Researcher: What is the target?

Modeller: It is 6-carboxy-5,6,7,8-tetrahydropterin synthase from Bdellovibrionales, possibly just one domain of it.

Researcher: The binder is an antibody Fv, with each chain numbered sequentially.

The target sequence: MTKISLSRRSYFSAAHRYYNKQWTEEINKKVFGLCYSEKGHGHNYILDTFVSGPVNKDTGMIINLIDLDALLKNFVNILDHKHLNFDLPYFKTIIPTTENIAGFCFKEIKTLLKDNALSIQLEQIRLYENQDLWVDIINE

The starting design: VH: QVQLQQSGAELVKPGASVKLSCKASGYTFTDYDMNWVRQRPEQGLEWIGWIVPSNGATQYNEKFKGKATLTTDTSSSTAYMQLSRLTSEDSAVYFCARSDGTGTIVYWGQGTLVTVSA VL: DIVMTQSPATLSVTPGDRVSLSCRASQSISPLLHWYQQKSHESPRLLIKYAVFRYSGIPSRFSGSGSGSDFTLSINSVEPEDVGVYYCQNETPSPSTFGAGTKLELK

A model of the two together, with the target as the first chain:
């Protein structure tokens, strides 16, 4: 069976710090190293979003790309130019590692697609911290 | 379906304490933060704080520190708020409200009226 | 604390009117702003999350816009069932705050 997947790339910049409140300063520095720095650090993230759904017979499209782009642009604004530890309630108790940022993206995009698109499914997201490091979340 | 069932109305005297309950059903209690919100007569909504049931972490609005104490009982899927040293200014409807897992409040209990009267 | 200022305090309307409700934050919070509706004797109901995303089941006549510190909830054709109080909420984590509300009532 062939499944058609449409992908769209988005971008955002964010700062973060890796810190476990339940650990001593010594343990935090040992585990997280430079990522523990109190000043934090930032990355230019690349987010690829993969969606599937039936191809509309009248348009030949799974979704209008203008609509998908608008949704994704509004979504990345949640994260863009933010210090994730301080600016977002989700990351008050969840360490904003690339894995956990990807988890946020997947959870929220899935919800937003469901709320705003009746026949489209989120198949996968890929979040790049840089060109050589990414996390995939696949909807199984 | 998510349901938040709050305890019944309370009539109490100044200086007393009261403990309000919010029983959750229709979801995994430990997966979502529980918020508490106050609504005084003729006034808007005031966020009191939230609690993370899985580990007991809390955050309070500074205005309510020392006034409100948030706890949970995961075995009964119930969130609690204790209000201490009540005054007439504490007379209000108190809501529990669950987030959607990313911090947005979505589901609200029916509210509990607390009346503080001499 | 971030102060949320809503205007007008009360808005009297006729069914079919297009209306806009304003919410202004004392500093930039974009897009961490939500809109709620509270009908008489009911709990609040989420309408719009993150300034622009209509929540599931909310009629399409409701829409949100704005960025930075200025936000608008629009109802493009008011229905009698829309009577109630509308609150905006700043959901940044220090601390979350609500506006005083805009009361929508029928003429």
């Amino acid at each position: 069976m062939t499944k058609i997947s449409l992908s769209r790339r988005s971008y955002f910049s964010a700062a973060h710090r890796y810190y476990n409140k339940q650990w001593t300063e010594e343990i935090n520095k040992k585990v997280f190293g430079l990522c523990y720095s109190e000043k934090g650090h930032g990355h230019n993230y690349i987010l690829d979003t993969f969606v599937s759904g039936p191809v509309n017979k009248d348009t030949g499209m799974i979704i209008n790309l203008i609509d998908l782009d608008a949704l994704l642009k509004n979504f990345v604004n949640i994260l863009d130019h933010k210090h994730l530890n301080f600016d977002l309630p989700y990351f008050k108790t969840i360490i904003p590692t690339t894995e956990n940022i990807a988890g946020f993206c997947f959870k929220e995009i899935k919800t937003l697609l469901k709320d705003n698109a009746l026949s489209i499914q989120l198949e996968q997201i890929r979040l790049y911290e840089n060109q050589d490091l990414w996390v995939d979340i696949i909807n199984e | 379906q998510v349901q938040l069932q709050q305890s019944g109305a309370e009539l109490v005297k100044p200086g007393a304490s009261v403990k309000l309950s919010c029983k959750a059903s229709g979801y995994t209690f430990t997966d979502y933060d529980m918020n508490w919100v106050r609504q005084r007569p003729e006034q808007g909504l005031e966020w009191i704080g939230w609690i993370v049931p899985s580990n007991g972490a809390t955050q309070y609005n500074e205005k309510f520190k020392g006034k409100a104490t948030l706890t949970t009982d995961t075995s009964s899927s119930t969130a609690y708020m204790q209000l201490s040293r009540l005054t007439s200014e504490d007379s209000a409807v108190y809501f529990c409200a669950r987030s959607d897992g990313t911090g947005t409040i979505v589901y609200w209990g029916q509210g509990t009226l607390v009346t503080v009267s001499a | 604390d971030i102060v949320m200022t809503q205007s007008p305090a009360t808005l009297s309307v006729t069914p079919g009117d297009r209306v806009s409700l304003s919410c202004r934050a004392s500093q930039s919070i974009s897009p961490l702003l939500h809109w709620y509706q509270q009908k008489s004797h009911e709990s609040p109901r989420l309408l719009i999350k993150y300034a622009v995303f209509r929540y599931s089941g909310i009629p399409s006549r409701f829409s949100g816009s704005g960025s930075g510190s200025d936000f608008t909830l629009s109802i493009n054709s008011v229905e009698p069932e829309d009577v109630g109080v509308y609150y905006c909420q700043n959901e940044t984590p220090s601390p979350s705050t609500f506006g005083a509300g805009t009361k929508l009532e029928l003429k």

Where is the site?

Modeller: It spans the target's helices and loops from Leu71 to Asp115, mixing hydrophobic and charged side chains. All structures and binding effects here are computed estimates, untested by experiment.

Researcher: Would the heavy-chain G101E/T104V variant bind more weakly than the starting design, or more strongly?

Modeller: More strongly, by prediction. In CDR-H3, Glu101 only grazes the target's Tyr90 and Lys107, as glycine did, and position 104 has no steady contact either way. Heavy-chain Thr102 gains packing against the target's Glu108. An acid near Lys107 may help, but neither swap is tested alone. Both carry forward.

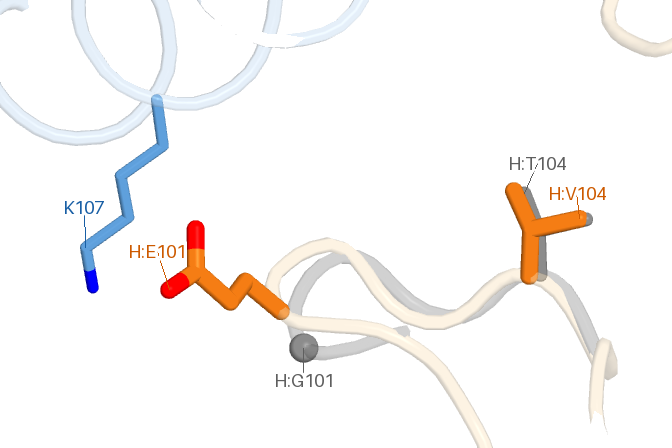
Heavy-chain G101E/T104V near the target's Lys107, with old side chains gray, new ones orange and target residues blue. Only one of the repeated predictions is pictured each time, with dashes for its possible hydrogen bonds; a bond that most other predictions lack is treated as absent in the text.

Researcher: Would light-chain P31M/P93A raise or lower binding relative to the best design so far?

Modeller: Lower it sharply, the predictions say. Pro31 in CDR-L1 rests on the target's Asn77 and Ile78, while Pro93 in CDR-L3 nestles against Phe86, Asp87, Leu88, Pro89 and Lys92. The variant has no reliable docked position. Proline both supplies a compact nonpolar surface and stiffens a loop, so either loss could matter. Both prolines stay.

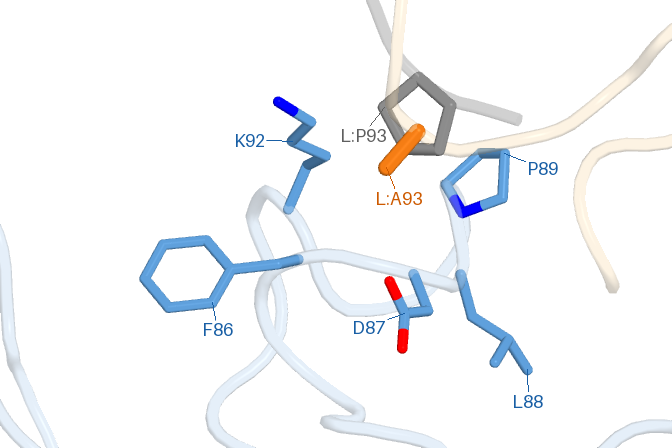
Light-chain P93A beside the target's Phe86 to Pro89 and Lys92.

Researcher: Does light-chain S30G compromise recognition of the target?

Modeller: Yes, predicted recognition suffers. Ser30 in CDR-L1 makes a backbone hydrogen bond with the target's Lys82, whereas glycine holds no steady contact. Its extra flexibility may loosen the backbone geometry that the bond needs. Serine stays.

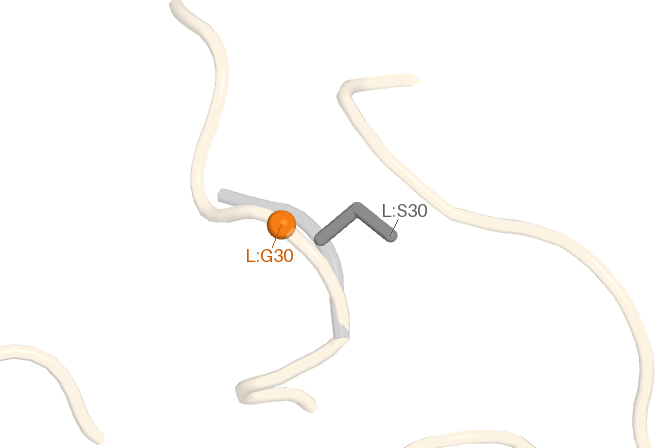
Light-chain S30G, with no target residue close enough to draw.

Researcher: Would light-chain K49R/Y55S be a step backward?

Modeller: No, a predicted step forward. At this stage, framework Lys49 forms salt bridges with the target's Glu108 and Asp115. Arginine keeps the Glu108 bridge, gives up the other and packs against Leu112. In CDR-L2, Tyr55 leans on the target's Asp115, which Ser55 hardly reaches. Arginine's longer side chain may suit an acid flanked by nonpolar surface, though the credit cannot be divided. Both swaps join the best design so far.

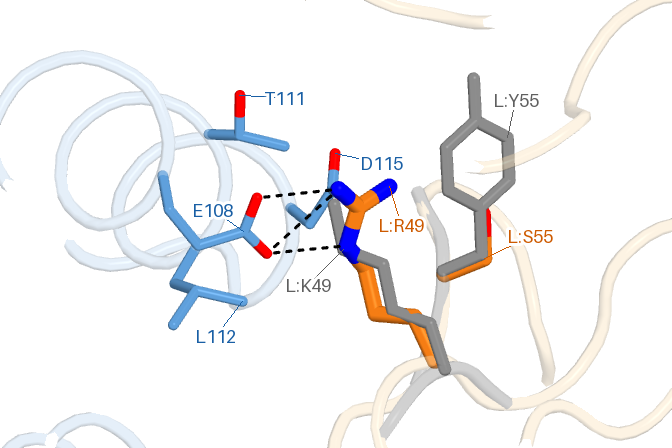
Light-chain K49R/Y55S with the target's Glu108, Thr111, Leu112 and Asp115.

Researcher: If that design acquires light-chain R49S, which way would binding move?

Modeller: Steeply downward, most likely, and no convincing complex emerges. Serine is short and uncharged, so it presumably can neither pair with the target's Glu108 nor reach Leu112. Arginine stays.

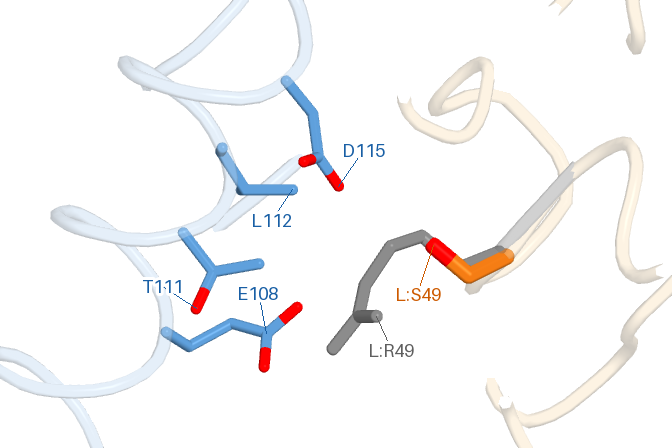
Light-chain R49S laid onto the earlier design's pose, near the target's Glu108, Leu112 and Asp115.

Researcher: Would heavy-chain T102Q with light-chain R49K bind more weakly or more strongly?

Modeller: Much more weakly, by prediction. Thr102 packs against the target's Phe104, Lys107 and Glu108 and hydrogen-bonds to Glu108. Glutamine loses that bond and trades Lys107 for Tyr90. Lys49 keeps the Glu108 salt bridge but loses Leu112. Light-chain Tyr50, Phe53 and Ser56 also let go of the target's Glu108, Leu71 and Asp115, respectively, although heavy-chain Trp50 picks up Lys92. The longer glutamine may shift the interface, but its effect is not isolated. Neither swap is kept.

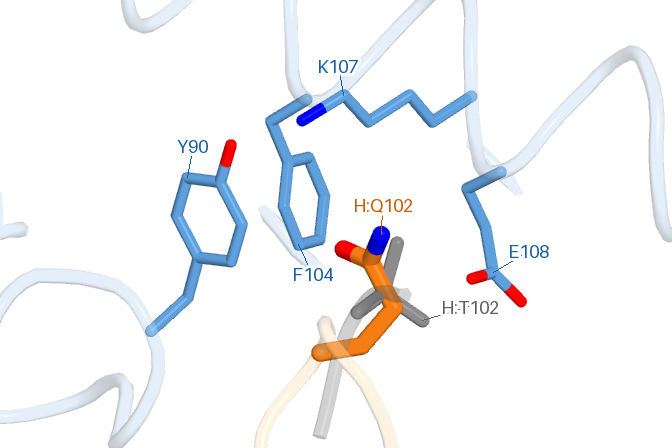
Heavy-chain T102Q among the target's Tyr90, Phe104, Lys107 and Glu108.

Researcher: Would light-chain R54N raise or lower binding?

Modeller: Neither; predicted binding is about unchanged. Arginine and asparagine at this CDR-L2 position both just brush the target's Asp115 and Asn116, so the charge apparently contributes little. Arginine remains.

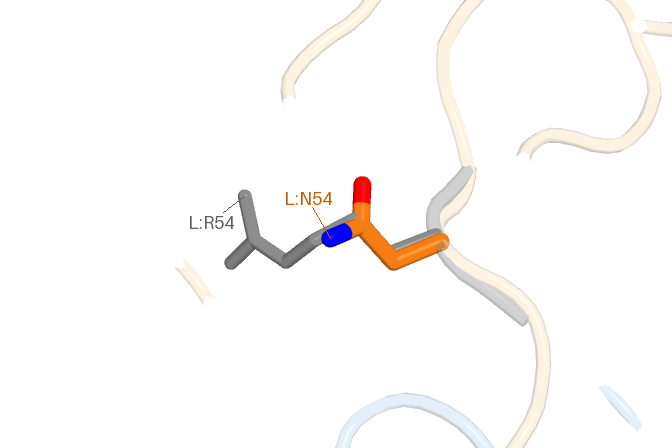
Light-chain R54N, with no target residue near enough to show.

Researcher: Does light-chain S56N compromise recognition?

Modeller: No, modelled recognition is essentially unaffected. Asparagine rests against the target's Asp115 just as this CDR-L2 serine does, and the larger polar group adds no steady contact. Serine remains.

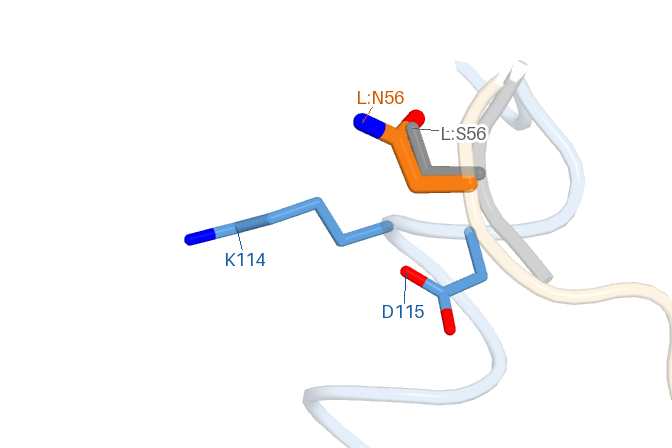
Light-chain S56N beside the target's Lys114 and Asp115.

Researcher: Would light-chain S56L be a step backward?

Modeller: No, more like standing still in the predictions. Leucine also packs against the target's Asp115. Since polar and nonpolar side chains fare alike, this contact seems undemanding. Serine again remains.

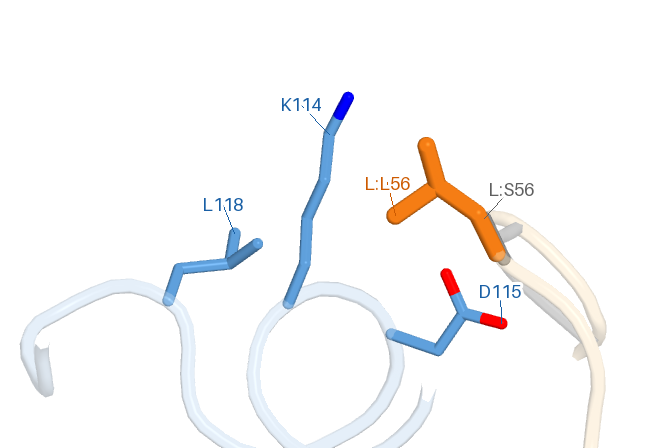
Light-chain S56L near the target's Lys114, Asp115 and Leu118.

Researcher: With light-chain P93Y, which way would binding move?

Modeller: Far downward, most likely. Proline's fit against the target's Phe86 to Pro89 and Lys92 gives way to a complex that cannot be placed with confidence. Tyrosine may be too bulky, or CDR-L3 may need proline's backbone constraint. Proline stays.

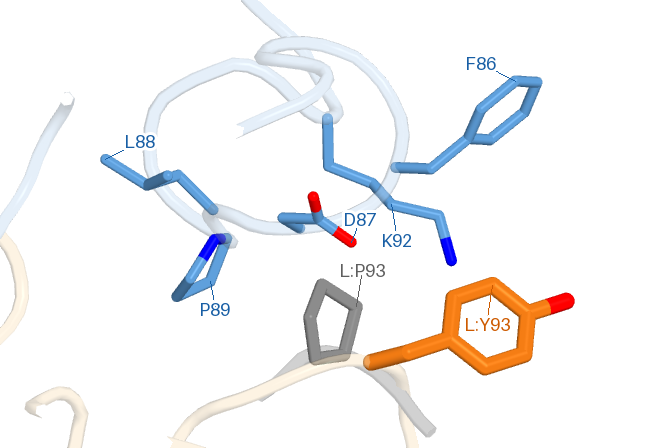
Light-chain P93Y laid onto the earlier design's pose, against the target's Phe86 to Pro89 and Lys92.

Researcher: Would heavy-chain T102N with light-chain P93M bind more weakly or more strongly?

Modeller: More weakly, as modelled. Asn102 keeps the hydrogen bond to the target's Glu108 and the packing on Phe104 and Glu108, but loses Lys107. Met93 touches the same target residues as proline, perhaps because it can bend to fit. The cost could lie in threonine's lost packing or proline's lost rigidity. Neither swap is kept.

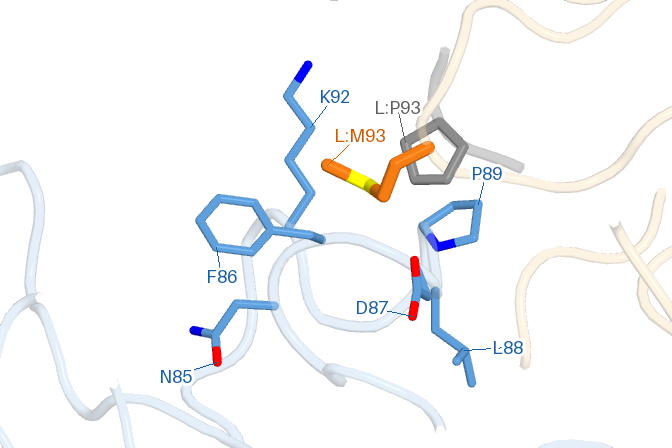
Light-chain P93M with the target's Asn85 to Pro89 and Lys92.

Researcher: Would light-chain S30I/P93L raise or lower binding?

Modeller: It is expected to lower it greatly. No dependable pose remains to show Ser30's bond to the target's Lys82 or the packing around position 93. Both positions fare poorly in other variants, so either branched side chain could be responsible. The pair is dropped.

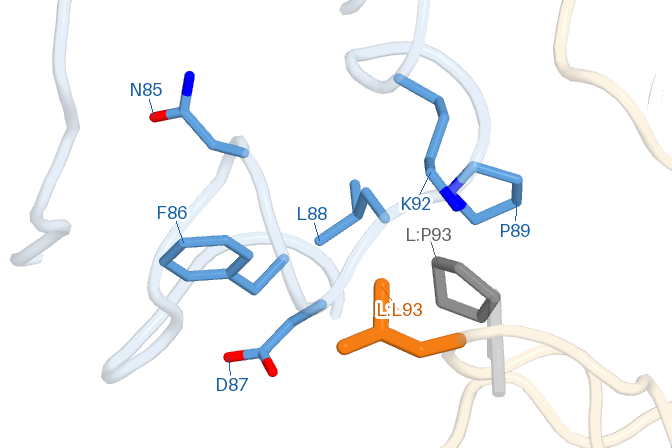
Light-chain P93L laid onto the earlier design's pose, beside the target's Asn85 to Pro89 and Lys92.

Researcher: Does light-chain R49S/R54Y compromise recognition?

Modeller: Yes, severely in the predictions, which find no trustworthy binding arrangement. R49S alone does the same, so losing arginine's hold on the target's Glu108 and Leu112 is probably explanation enough. Tyrosine at the peripheral position 54 brings no rescue. Both arginines stay.

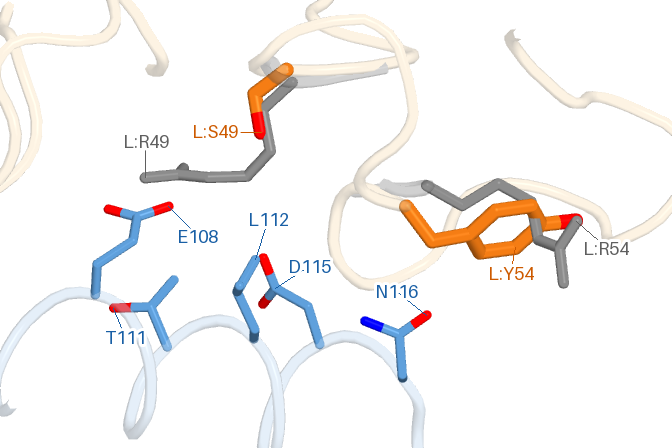
Light-chain R49S/R54Y laid onto the earlier design's pose, near the target's Glu108, Leu112, Asp115 and Asn116.

Researcher: Would heavy-chain G103S be a step backward?

Modeller: No, it is predicted to be a step forward. This CDR-H3 glycine has no steady target contact, while serine packs against the target's Pro89 and Tyr90. A small side chain seems to fill unused space and may also steady the loop. The swap is kept.

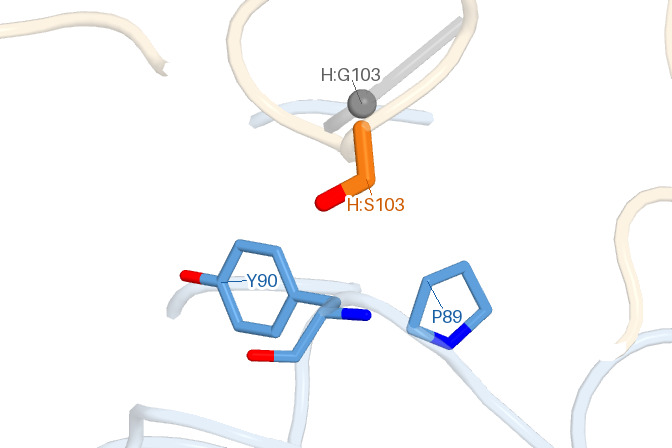
Heavy-chain G103S beside the target's Pro89 and Tyr90.

Researcher: Which design is best overall?

Modeller: The one with heavy-chain G101E/G103S/T104V and light-chain K49R/Y55S. Its predicted binding is far better than the starting design's, and its interface is modelled with confidence.

Its sequence: VH: QVQLQQSGAELVKPGASVKLSCKASGYTFTDYDMNWVRQRPEQGLEWIGWIVPSNGATQYNEKFKGKATLTTDTSSSTAYMQLSRLTSEDSAVYFCARSDETSVIVYWGQGTLVTVSA VL: DIVMTQSPATLSVTPGDRVSLSCRASQSISPLLHWYQQKSHESPRLLIRYAVFRSSGIPSRFSGSGSGSDFTLSINSVEPEDVGVYYCQNETPSPSTFGAGTKLELK

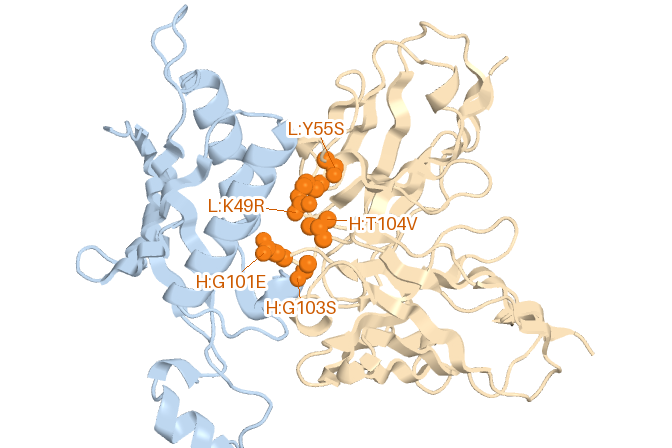
The whole final complex, with the target pale blue, the binder pale orange and side chains that differ from the start as orange spheres.

Researcher: What does this target want from a binder?

Modeller: Around the target's Glu108, the predictions favor a long, positive side chain at light-chain 49, with arginine also reaching Leu112, and a compact hydrogen-bonding threonine at heavy-chain 102. Nearby, they favor serine at heavy-chain 103 against Pro89 and Tyr90. Heavy-chain Glu101 packs on the target's Lys107 in the final model, though its own contribution is uncertain.

They also favor keeping light-chain Pro93 against the target's Phe86 to Pro89 and Lys92, and light-chain Ser30 for the backbone bond to Lys82. Light-chain Pro31, Tyr50 and Phe53 cover nonpolar helical surface, including the target's Ile78, Phe75 and Leu112, but none is tested alone. Light-chain positions 54 and 56 look tolerant, with little gain from the swaps tried.

The predictions argue against serine at light-chain 49, glycine at light-chain 30 and tyrosine at light-chain 93. Other replacements of light-chain Pro93, and amide side chains at heavy-chain 102, also look unpromising, though that evidence comes only from paired swaps.